# Nanobody design against an Immunity 22 family protein

The target is an Immunity 22 family protein from Gammaproteobacteria.

Target sequence: MIQCNSLTDLINLSIDKGDDLNCWIYTNISTWNNSPSSAKFFFIDEDEVYDMADDEVYETENGGYLPLTLRELDLYPWFESGTLVGVIENASITQAPGQNEVDRFIFAANYYREYDDFYDYPDTSA

Starting nanobody, numbered sequentially along the chain: QVQLVESGGGLVQAGGSLRLSCAASGSLSIFFMTGWYRQAPGKQRELVAAIFKRGRIHYADSVKGRFTLSRDNAKNTVYLQMNSLKPEDTAVYYCNVNRLVEYWGQGTQVTVSS

Backbone model:
């Protein structure tokens, strides 16, 4: 399990290892929706949880299992690790590149979650 | 801190070709995105082409099929091969690298005459 405590940590880990982790990323969805800069992210390998003892896990609302130590965090699956790399790529494509890359990432992530697709940035040459 | 130096711009006839190069003072392999933007007088700077760390390449629709982006990580250099050039490709072309913070070159002028 790998924990990211900020959007910057999440983006850097995803850039470096996101395609290699092959796991789900969990977060508190209410925190993400209301204050994404306060969210924490957990990369949790399903096989690692499967190998845990029955008294070390809890059953989620979706019928999956997570480490019992995380129960109070109210975690839900947010993105697959490889999908999030694609979201970061999409957020990096802009007609007016700026220093607020985190806000572009939040927009791109929320768009993907709503439409199950990447945002198509308009061509400014038109 | 990285410095980027573009080269290969110039004056060319419509239908001609140019190859732009961007040499980085440091490793390009640490950047998530490396690519080219362009800015024509009185217009906003626009993305032309970008290559990502995982190797995926994105092209603006206006250049797709005519321009080819490539990267040589051993030389810390990115290239833009521009074929079938049109007068509307006339702009200052800027090399850009990005990992949460952007670095820009000084730009190289490309002028395509009719």
């Amino acid at each position: 399990m790998i924990q990211c405590n900020s959007l910057t940590d999440l983006i850097n880990l995803s850039i470096d290892k996101g395609d290699d982790l092959n796991c789900w990323i969990y977060t508190n969805i209410s925190t993400w929706n209301n204050s994404p800069s306060s969210a924490k992210f957990f990369f949790i390998d399903e096989d690692e949880v499967y190998d845990m003892a029955d008294d070390e896990v809890y059953e989620t609302e979706n019928g999956g299992y997570l480490p019992l130590t995380l129960r109070e965090l109210d975690l839900y699956p947010w993105f697959e690790s490889g999908t999030l790399v694609g979201v970061i790529e999409n957020a990096s494509i802009t007609q007016a590149p700026g220093q607020n890359e985190v806000d572009r990432f939040i927009f791109a992530a929320n768009y993907y979650r709503e439409y199950d697709d990447f945002y198509d940035y308009p061509d400014t040459s038109a | 801190q990285v410095q980027l130096v573009e080269s290969g711009g110039g004056l060319v006839q419509a239908g001609g070709s140019l190859r732009l190069s961007c040499a980085a003072s440091g490793s390009l392999s640490i950047f998530f995105m490396t690519g080219w933007y362009r800015q024509a007088p009185g217009k906003q700077r626009e993305l032309v082409a970008a290559i990502f760390k995982r190797g995926r390449i994105h092209y603006a629709d206006s250049v797709k099929g005519r321009f080819t982006l490539s990267r040589d990580n051993a030389k810390n250099t990115v290239y833009l091969q521009m074929n079938s050039l049109k007068p509307e490709d006339t702009a200052v072309y800027y090399c850009n690298v990005n990992r949460l913070v952007e670095y820009w070159g000084q730009g190289t002028q490309v002028t395509v005459s009719s």

All structures and binding effects here are computed, and only experiments could confirm them.

## 1. F52->E + N98->D + L100->Y

In the starting nanobody, our first parent, F52 in CDR2 rests against target E89 and I93. In CDR3, N98 hydrogen-bonds to target E101 and L100 touches target I11.

Predicted binding is much weaker, and the mutant has no reliable placement on the target. Both new carboxylates would sit near target glutamates, so repulsion is plausible, though the tyrosine may also contribute.

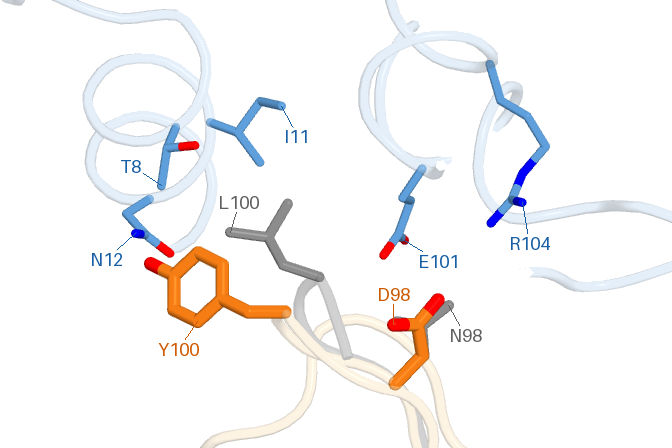
L100->Y and N98->D, overlaid on the parent's pose near target I11, N12 and E101, with old side chains gray, new ones orange and target residues blue. Dashes in these pictures mark polar contacts in a single prediction; a bond that most other predictions lack is treated as absent in the text.

## 2. F32->Y + R99->E + E102->Y

The binder's F32, in CDR1, lies against target I15, I88 and E89. Its R99 hydrogen-bonds to target N12, touches I15 and forms a salt bridge with D16, while its E102 contacts target P97.

The result is a large predicted loss, with no dependable model of the complex. Reversing the charge that faces D16 is a likely cause, but the two tyrosines cannot be cleared.

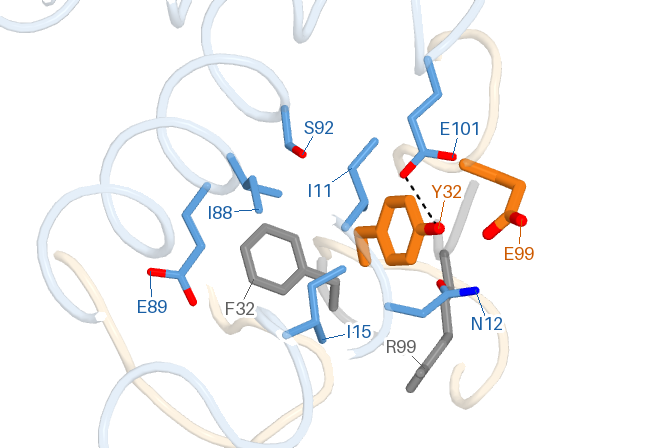
F32->Y and R99->E with target N12, I15, I88 and E89.

## 3. F52->M + R54->Q + H58->N

The binder's F52 and H58 both touch target I93, and F52 also meets E89. Its R54, also in CDR2, forms salt bridges with target D19 and E89, hydrogen-bonds to the G82 backbone and lies against V85.

Predicted binding is essentially unchanged, and the parent stays. None of the new residues keeps a steady contact, and the nanobody adopts a different pose. The tie therefore says little about what the old side chains contribute to the original pose.

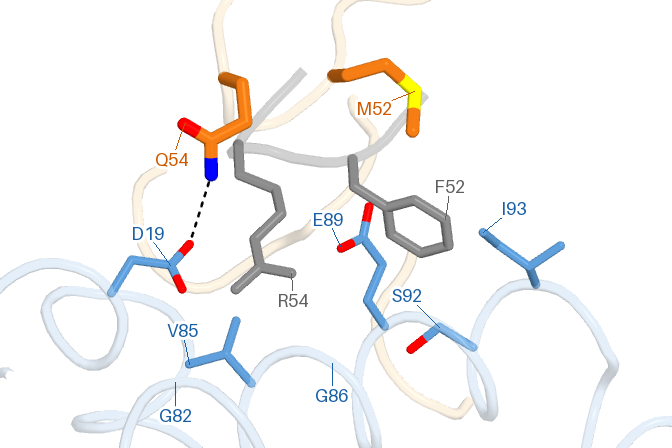
R54->Q and F52->M with target D19, V85, E89 and I93.

## 4. K53->R + N98->D + L100->H

The binder's K53, in CDR2, only grazes target I15 and D16. Its N98 hydrogen-bonds to target E101, and its L100 touches target I11.

Predicted binding is sharply reduced, and no trustworthy pose emerges. As in mutant 1, an aspartate would face target E101 and a more polar ring would face I11. Either could be costly, but neither is tested alone.

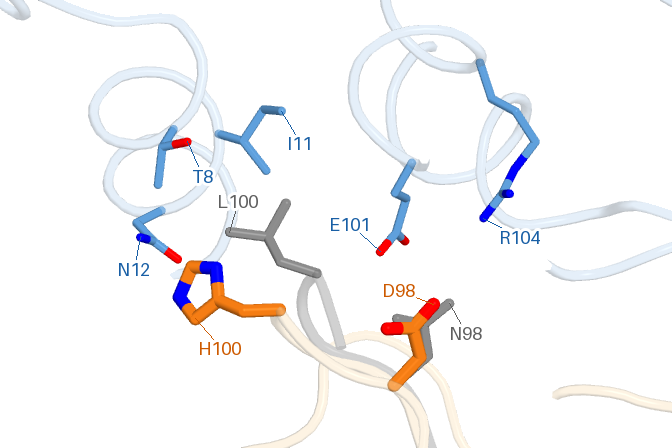
L100->H and N98->D, overlaid on the parent's pose near target I11, N12 and E101.

## 5. I30->D

The binder's I30 lies in CDR1 and has no lasting contact with the target.

Predicted binding is improved, and this mutant becomes the parent. D30 makes no steady contact either, so the contacts do not explain the gain. An effect on loop shape is one possibility.

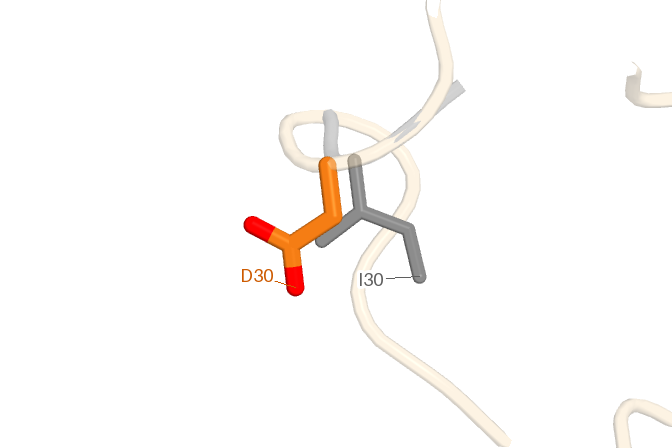
I30->D, with no target residue near enough to be drawn.

## 6. F52->K + H58->A + N98->R

In the parent, F52 touches target E89 and I93, H58 touches I93, and N98 hydrogen-bonds to target E101.

This combination is expected to hurt badly. The pose shifts: the binder's K52 touches I93 but not E89, A58 loses contact, and R98 reaches target S92 and the I93 backbone. The binder's R99 gains a salt bridge with target E101, but its L47 leaves I93, R54 leaves D19, and R56 loses a salt bridge with E89. Adding positive charge against an acidic surface apparently does not make up for the disrupted packing.

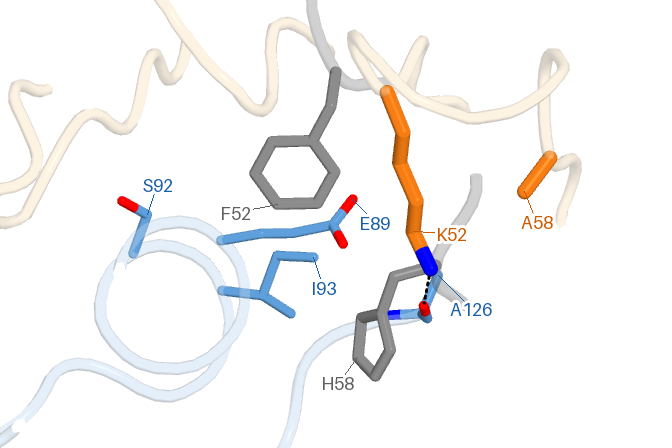
F52->K and H58->A with target E89, S92 and I93.

## 7. L28->I + F32->L + R56->T

The binder's L28, in CDR1, has no steady contact, while F32 meets target I15, I88 and E89. Its R56, in CDR2, forms a salt bridge with target E89 and a hydrogen bond with N90.

Predicted binding is stronger, and all three substitutions pass into the new parent. The binder's I28 stays clear of the target, L32 keeps I15 and I88, and T56 only brushes E89. The salt bridge from position 56 is thus dispensable here. Leucine may fit the two target isoleucines better, although this mutant cannot apportion the credit.

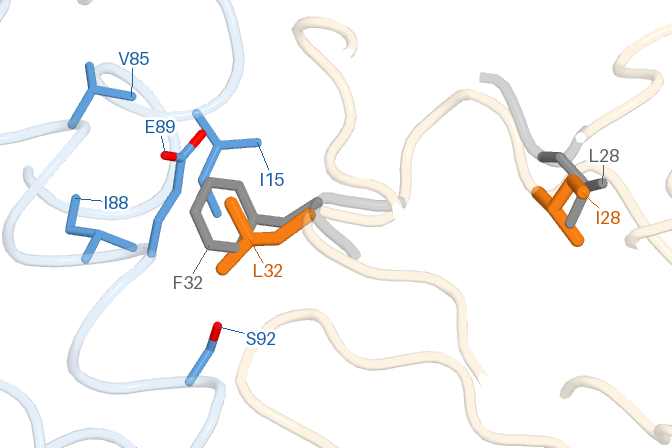
F32->L and L28->I with target I15, I88 and E89.

## 8. M33->S

In the current parent, M33 of CDR1 makes only slight contact with target S92 and I93.

Predicted binding is about the same, so the substitution is not adopted. The new serine still grazes S92. Methionine's extra length seems to add little.

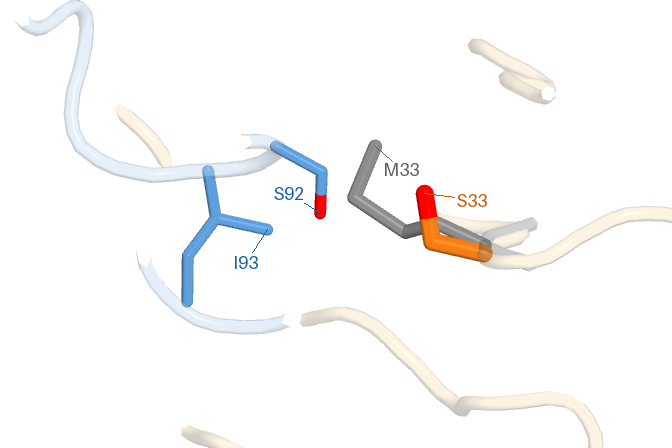
M33->S with target S92 and I93.

## 9. M33->S + V101->E + E102->D

The binder's M33 grazes target S92 and I93. In CDR3, its V101 has no steady contact, and its E102 now sits near the like-charged target E101.

Together these give a predicted gain, and the mutant becomes the parent. The binder's S33 brushes S92, its new E101 makes no steady contact, and D102 lightly touches target R104. Since M33->S alone was neutral, the CDR3 pair probably matters. The shorter aspartate may ease repulsion from target E101, but its effect is not isolated.

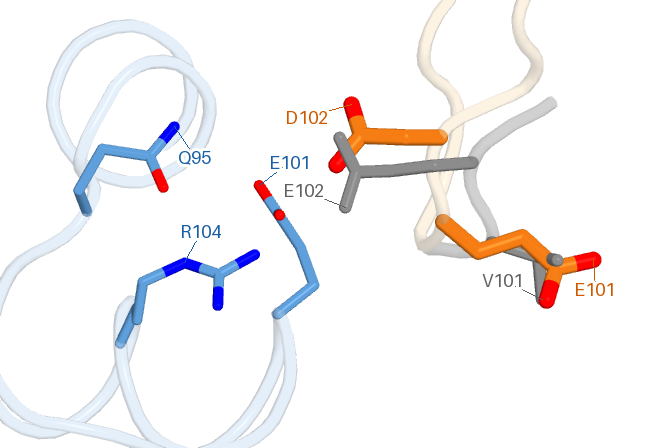
E102->D and V101->E with target Q95, E101 and R104.

## 10. L32->V + R99->N + L100->H

The parent's L32 contacts target I15, I88 and E89, and its L100 contacts I11. Its R99 hydrogen-bonds to the side chain and backbone of target N12, lies along I15 and pairs with D16.

Predicted binding falls steeply. The binder's V32 touches I15 and S92 but no longer I88 or E89, N99 loses contact, and H100 trades I11 for a hydrogen bond to target E101. New hydrogen bonds also link binder S33 to target S92 and binder Y37 to the I93 backbone. These apparently cannot replace the lost hold on the helix spanning I11 to D16.

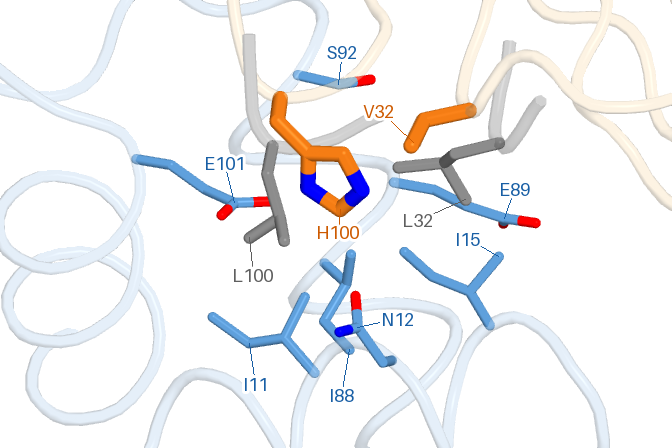
L32->V and L100->H with target I11, I15, I88, S92 and E101.

## 11. L32->H + F52->L + L100->Y

Each of these binder residues touches a target isoleucine: L32 meets I15 and I88, F52 meets I93, and L100 meets I11.

Predicted binding is far weaker, and the mutant cannot be placed with confidence. Polar rings may suit the leucine sites poorly, and the smaller residue at 52 may cover I93 less well.

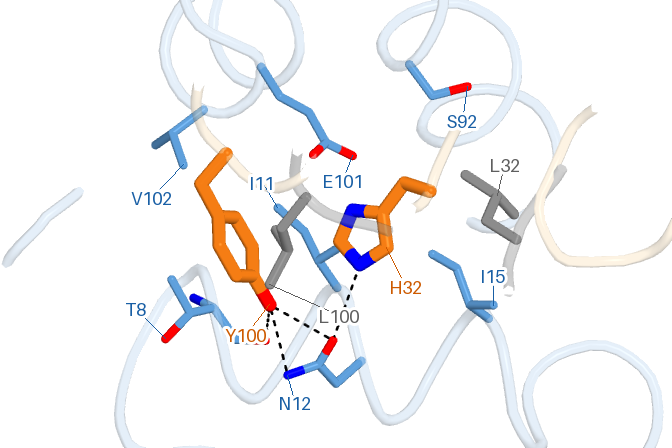
L100->Y and L32->H with target I11, I15 and S92.

## 12. L32->F

This restores the starting residue where the binder's L32 touches target I15, I88 and E89.

The reversal brings a large predicted loss. F32 keeps those neighbors and adds target S92, so wider contact does not imply a better fit. The ring, tolerated in earlier parents, may crowd this site. This single substitution shows a preference for leucine in the present parent and suggests that F32->L helped mutant 7.

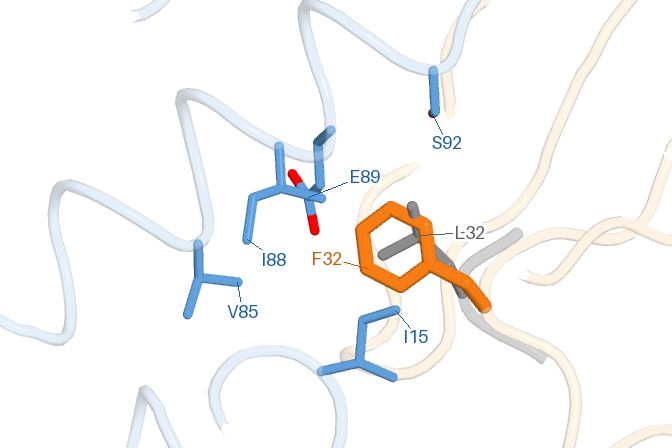
L32->F with target I15, I88, E89 and S92.

## 13. R99->K

The binder's R99 engages target N12, I15 and D16, and lysine preserves its positive charge.

Predicted binding is greatly reduced. K99 holds no steady contact, although binder L32 and S33 gain contacts with target S92, and Y37 with the T94 backbone. Charge alone seems insufficient. Arginine's longer side chain and flat guanidinium group can probably serve N12 and D16 together in a way lysine cannot.

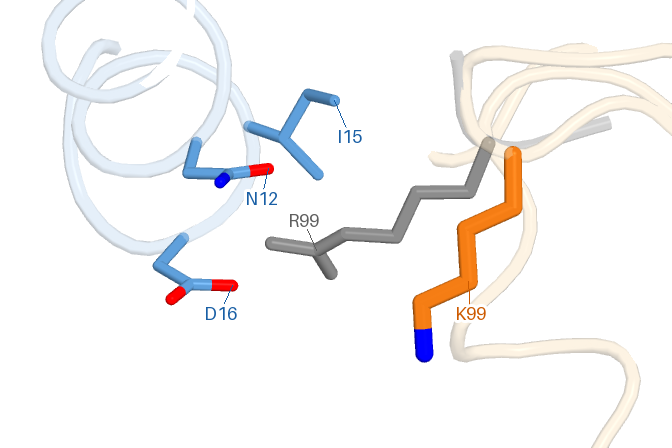
R99->K with target N12, I15 and D16.

## 14. L32->Y + F52->H + L100->H

Polar aromatic residues replace the binder's L32 at target I15 and I88, F52 at E89 and I93, and L100 at I11.

The set is expected to hurt severely, and it yields no reliable pose. As with mutant 11, disrupted hydrophobic packing is a reasonable inference, but no one position can be blamed.

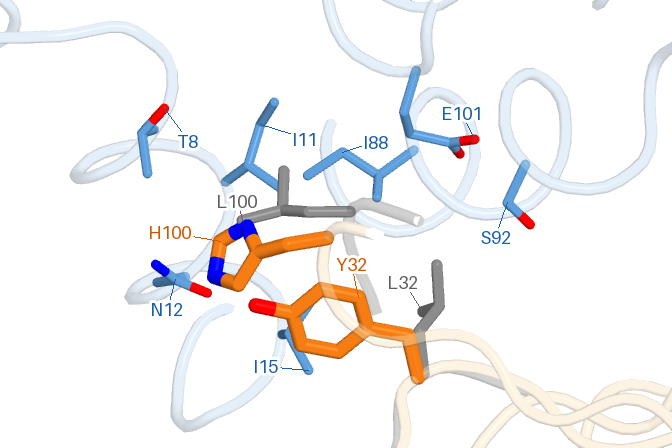
L32->Y and L100->H, overlaid on the parent's pose near target I11, I15 and I88.

## 15. L32->R

The binder's L32 sits against target I15 and I88, with the acidic E89 alongside.

Predicted binding is much weaker, with no credible pose. Arginine could in principle pair with E89, but placing a long, charged side chain between two isoleucines probably costs more than such a pair would return.

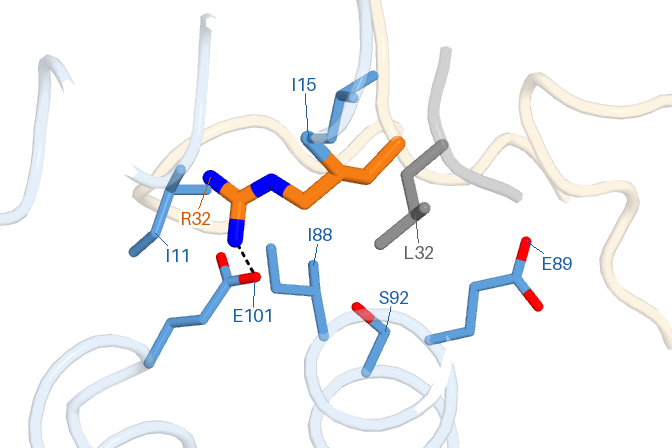
L32->R with target I15, I88 and E89.

## 16. I28->L + S33->R + T56->R

The binder's I28 has no steady contact, S33 brushes target S92, and T56 brushes target E89. Positions 28 and 56 return to their starting residues.

Predicted binding is reduced. The binder's L28 remains out of contact, R33 hydrogen-bonds to the S92 backbone, and R56 skims E89, N90 and I93 without restoring its salt bridge. In the framework, W104 gains contact with target P97 and E46 leaves the like-charged target D123, but L47 loses I93. The two bulky arginines may disturb how the nanobody seats.

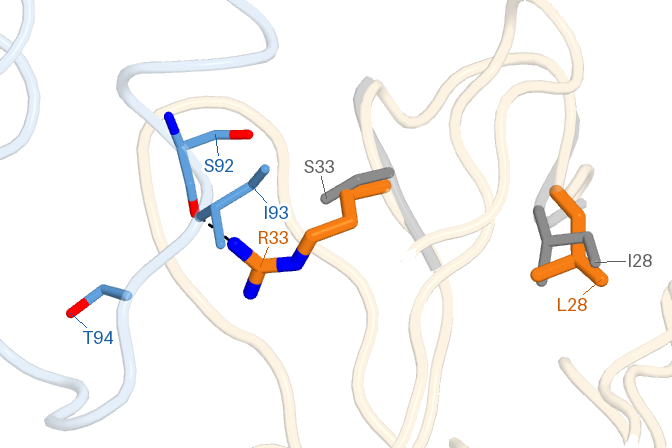
S33->R and I28->L with target S92, I93 and T94.

## 17. F52->Y

The binder's F52 lies against target E89 and I93, and tyrosine adds only a hydroxyl.

The predicted loss is large. Y52 still touches E89 and hydrogen-bonds to its backbone, but loses I93. Satisfying the hydroxyl may pull the ring away from a more valuable hydrophobic contact.

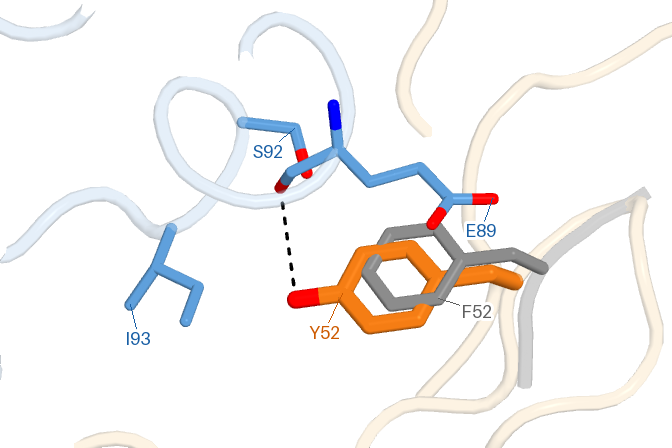
F52->Y with target E89, S92 and I93.

## What the predictions favor

The best design is mutant 9, carrying L28->I + I30->D + F32->L + M33->S + R56->T + V101->E + E102->D. Its interface is modelled with confidence, and its predicted binding is far stronger than that of the starting nanobody.

Final sequence: QVQLVESGGGLVQAGGSLRLSCAASGSISDFLSTGWYRQAPGKQRELVAAIFKRGTIHYADSVKGRFTLSRDNAKNTVYLQMNSLKPEDTAVYYCNVNRLEDYWGQGTQVTVSS

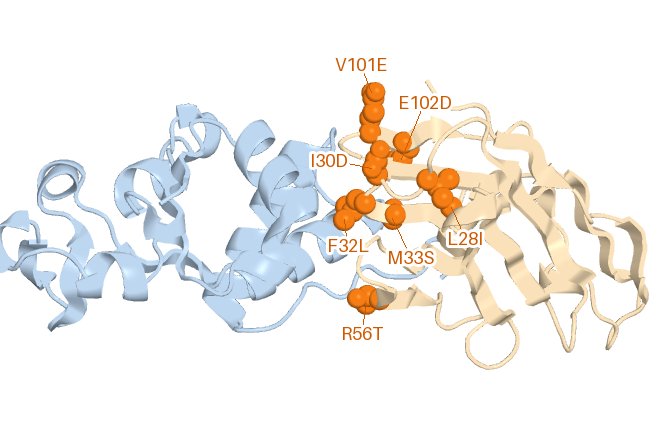
The final complex, with the target pale blue, the binder pale orange and side chains that differ from the start as orange spheres.

The predictions favor closely fitting nonpolar side chains against the target's helical isoleucines: binder L32 at I15 and I88, F52 at I93, and L100 at I11. Binder L47 and H58 also cover I93, and K53 lies against I15. Single substitutions support leucine at 32 and phenylalanine at 52, while the case for L100 rests on combined changes.

Arginines supply the main polar contacts. Binder R99 ties together target N12, I15 and D16, and even lysine is a poor predicted substitute. Binder R54 bridges target D19 and E89, although a mutant without it tied its parent in another pose. At the margins, the favored design has acidic residues at binder positions 30, 101 and 102 and small ones at 33 and 56.

The predictions argue against phenylalanine or arginine at binder position 32, tyrosine at 52, and any of the tested replacements of R99. With less certainty, they disfavor polar rings at 100 and charged residues at 98. Above all, they discourage giving up packing against a target isoleucine for an extra hydrogen bond or charge.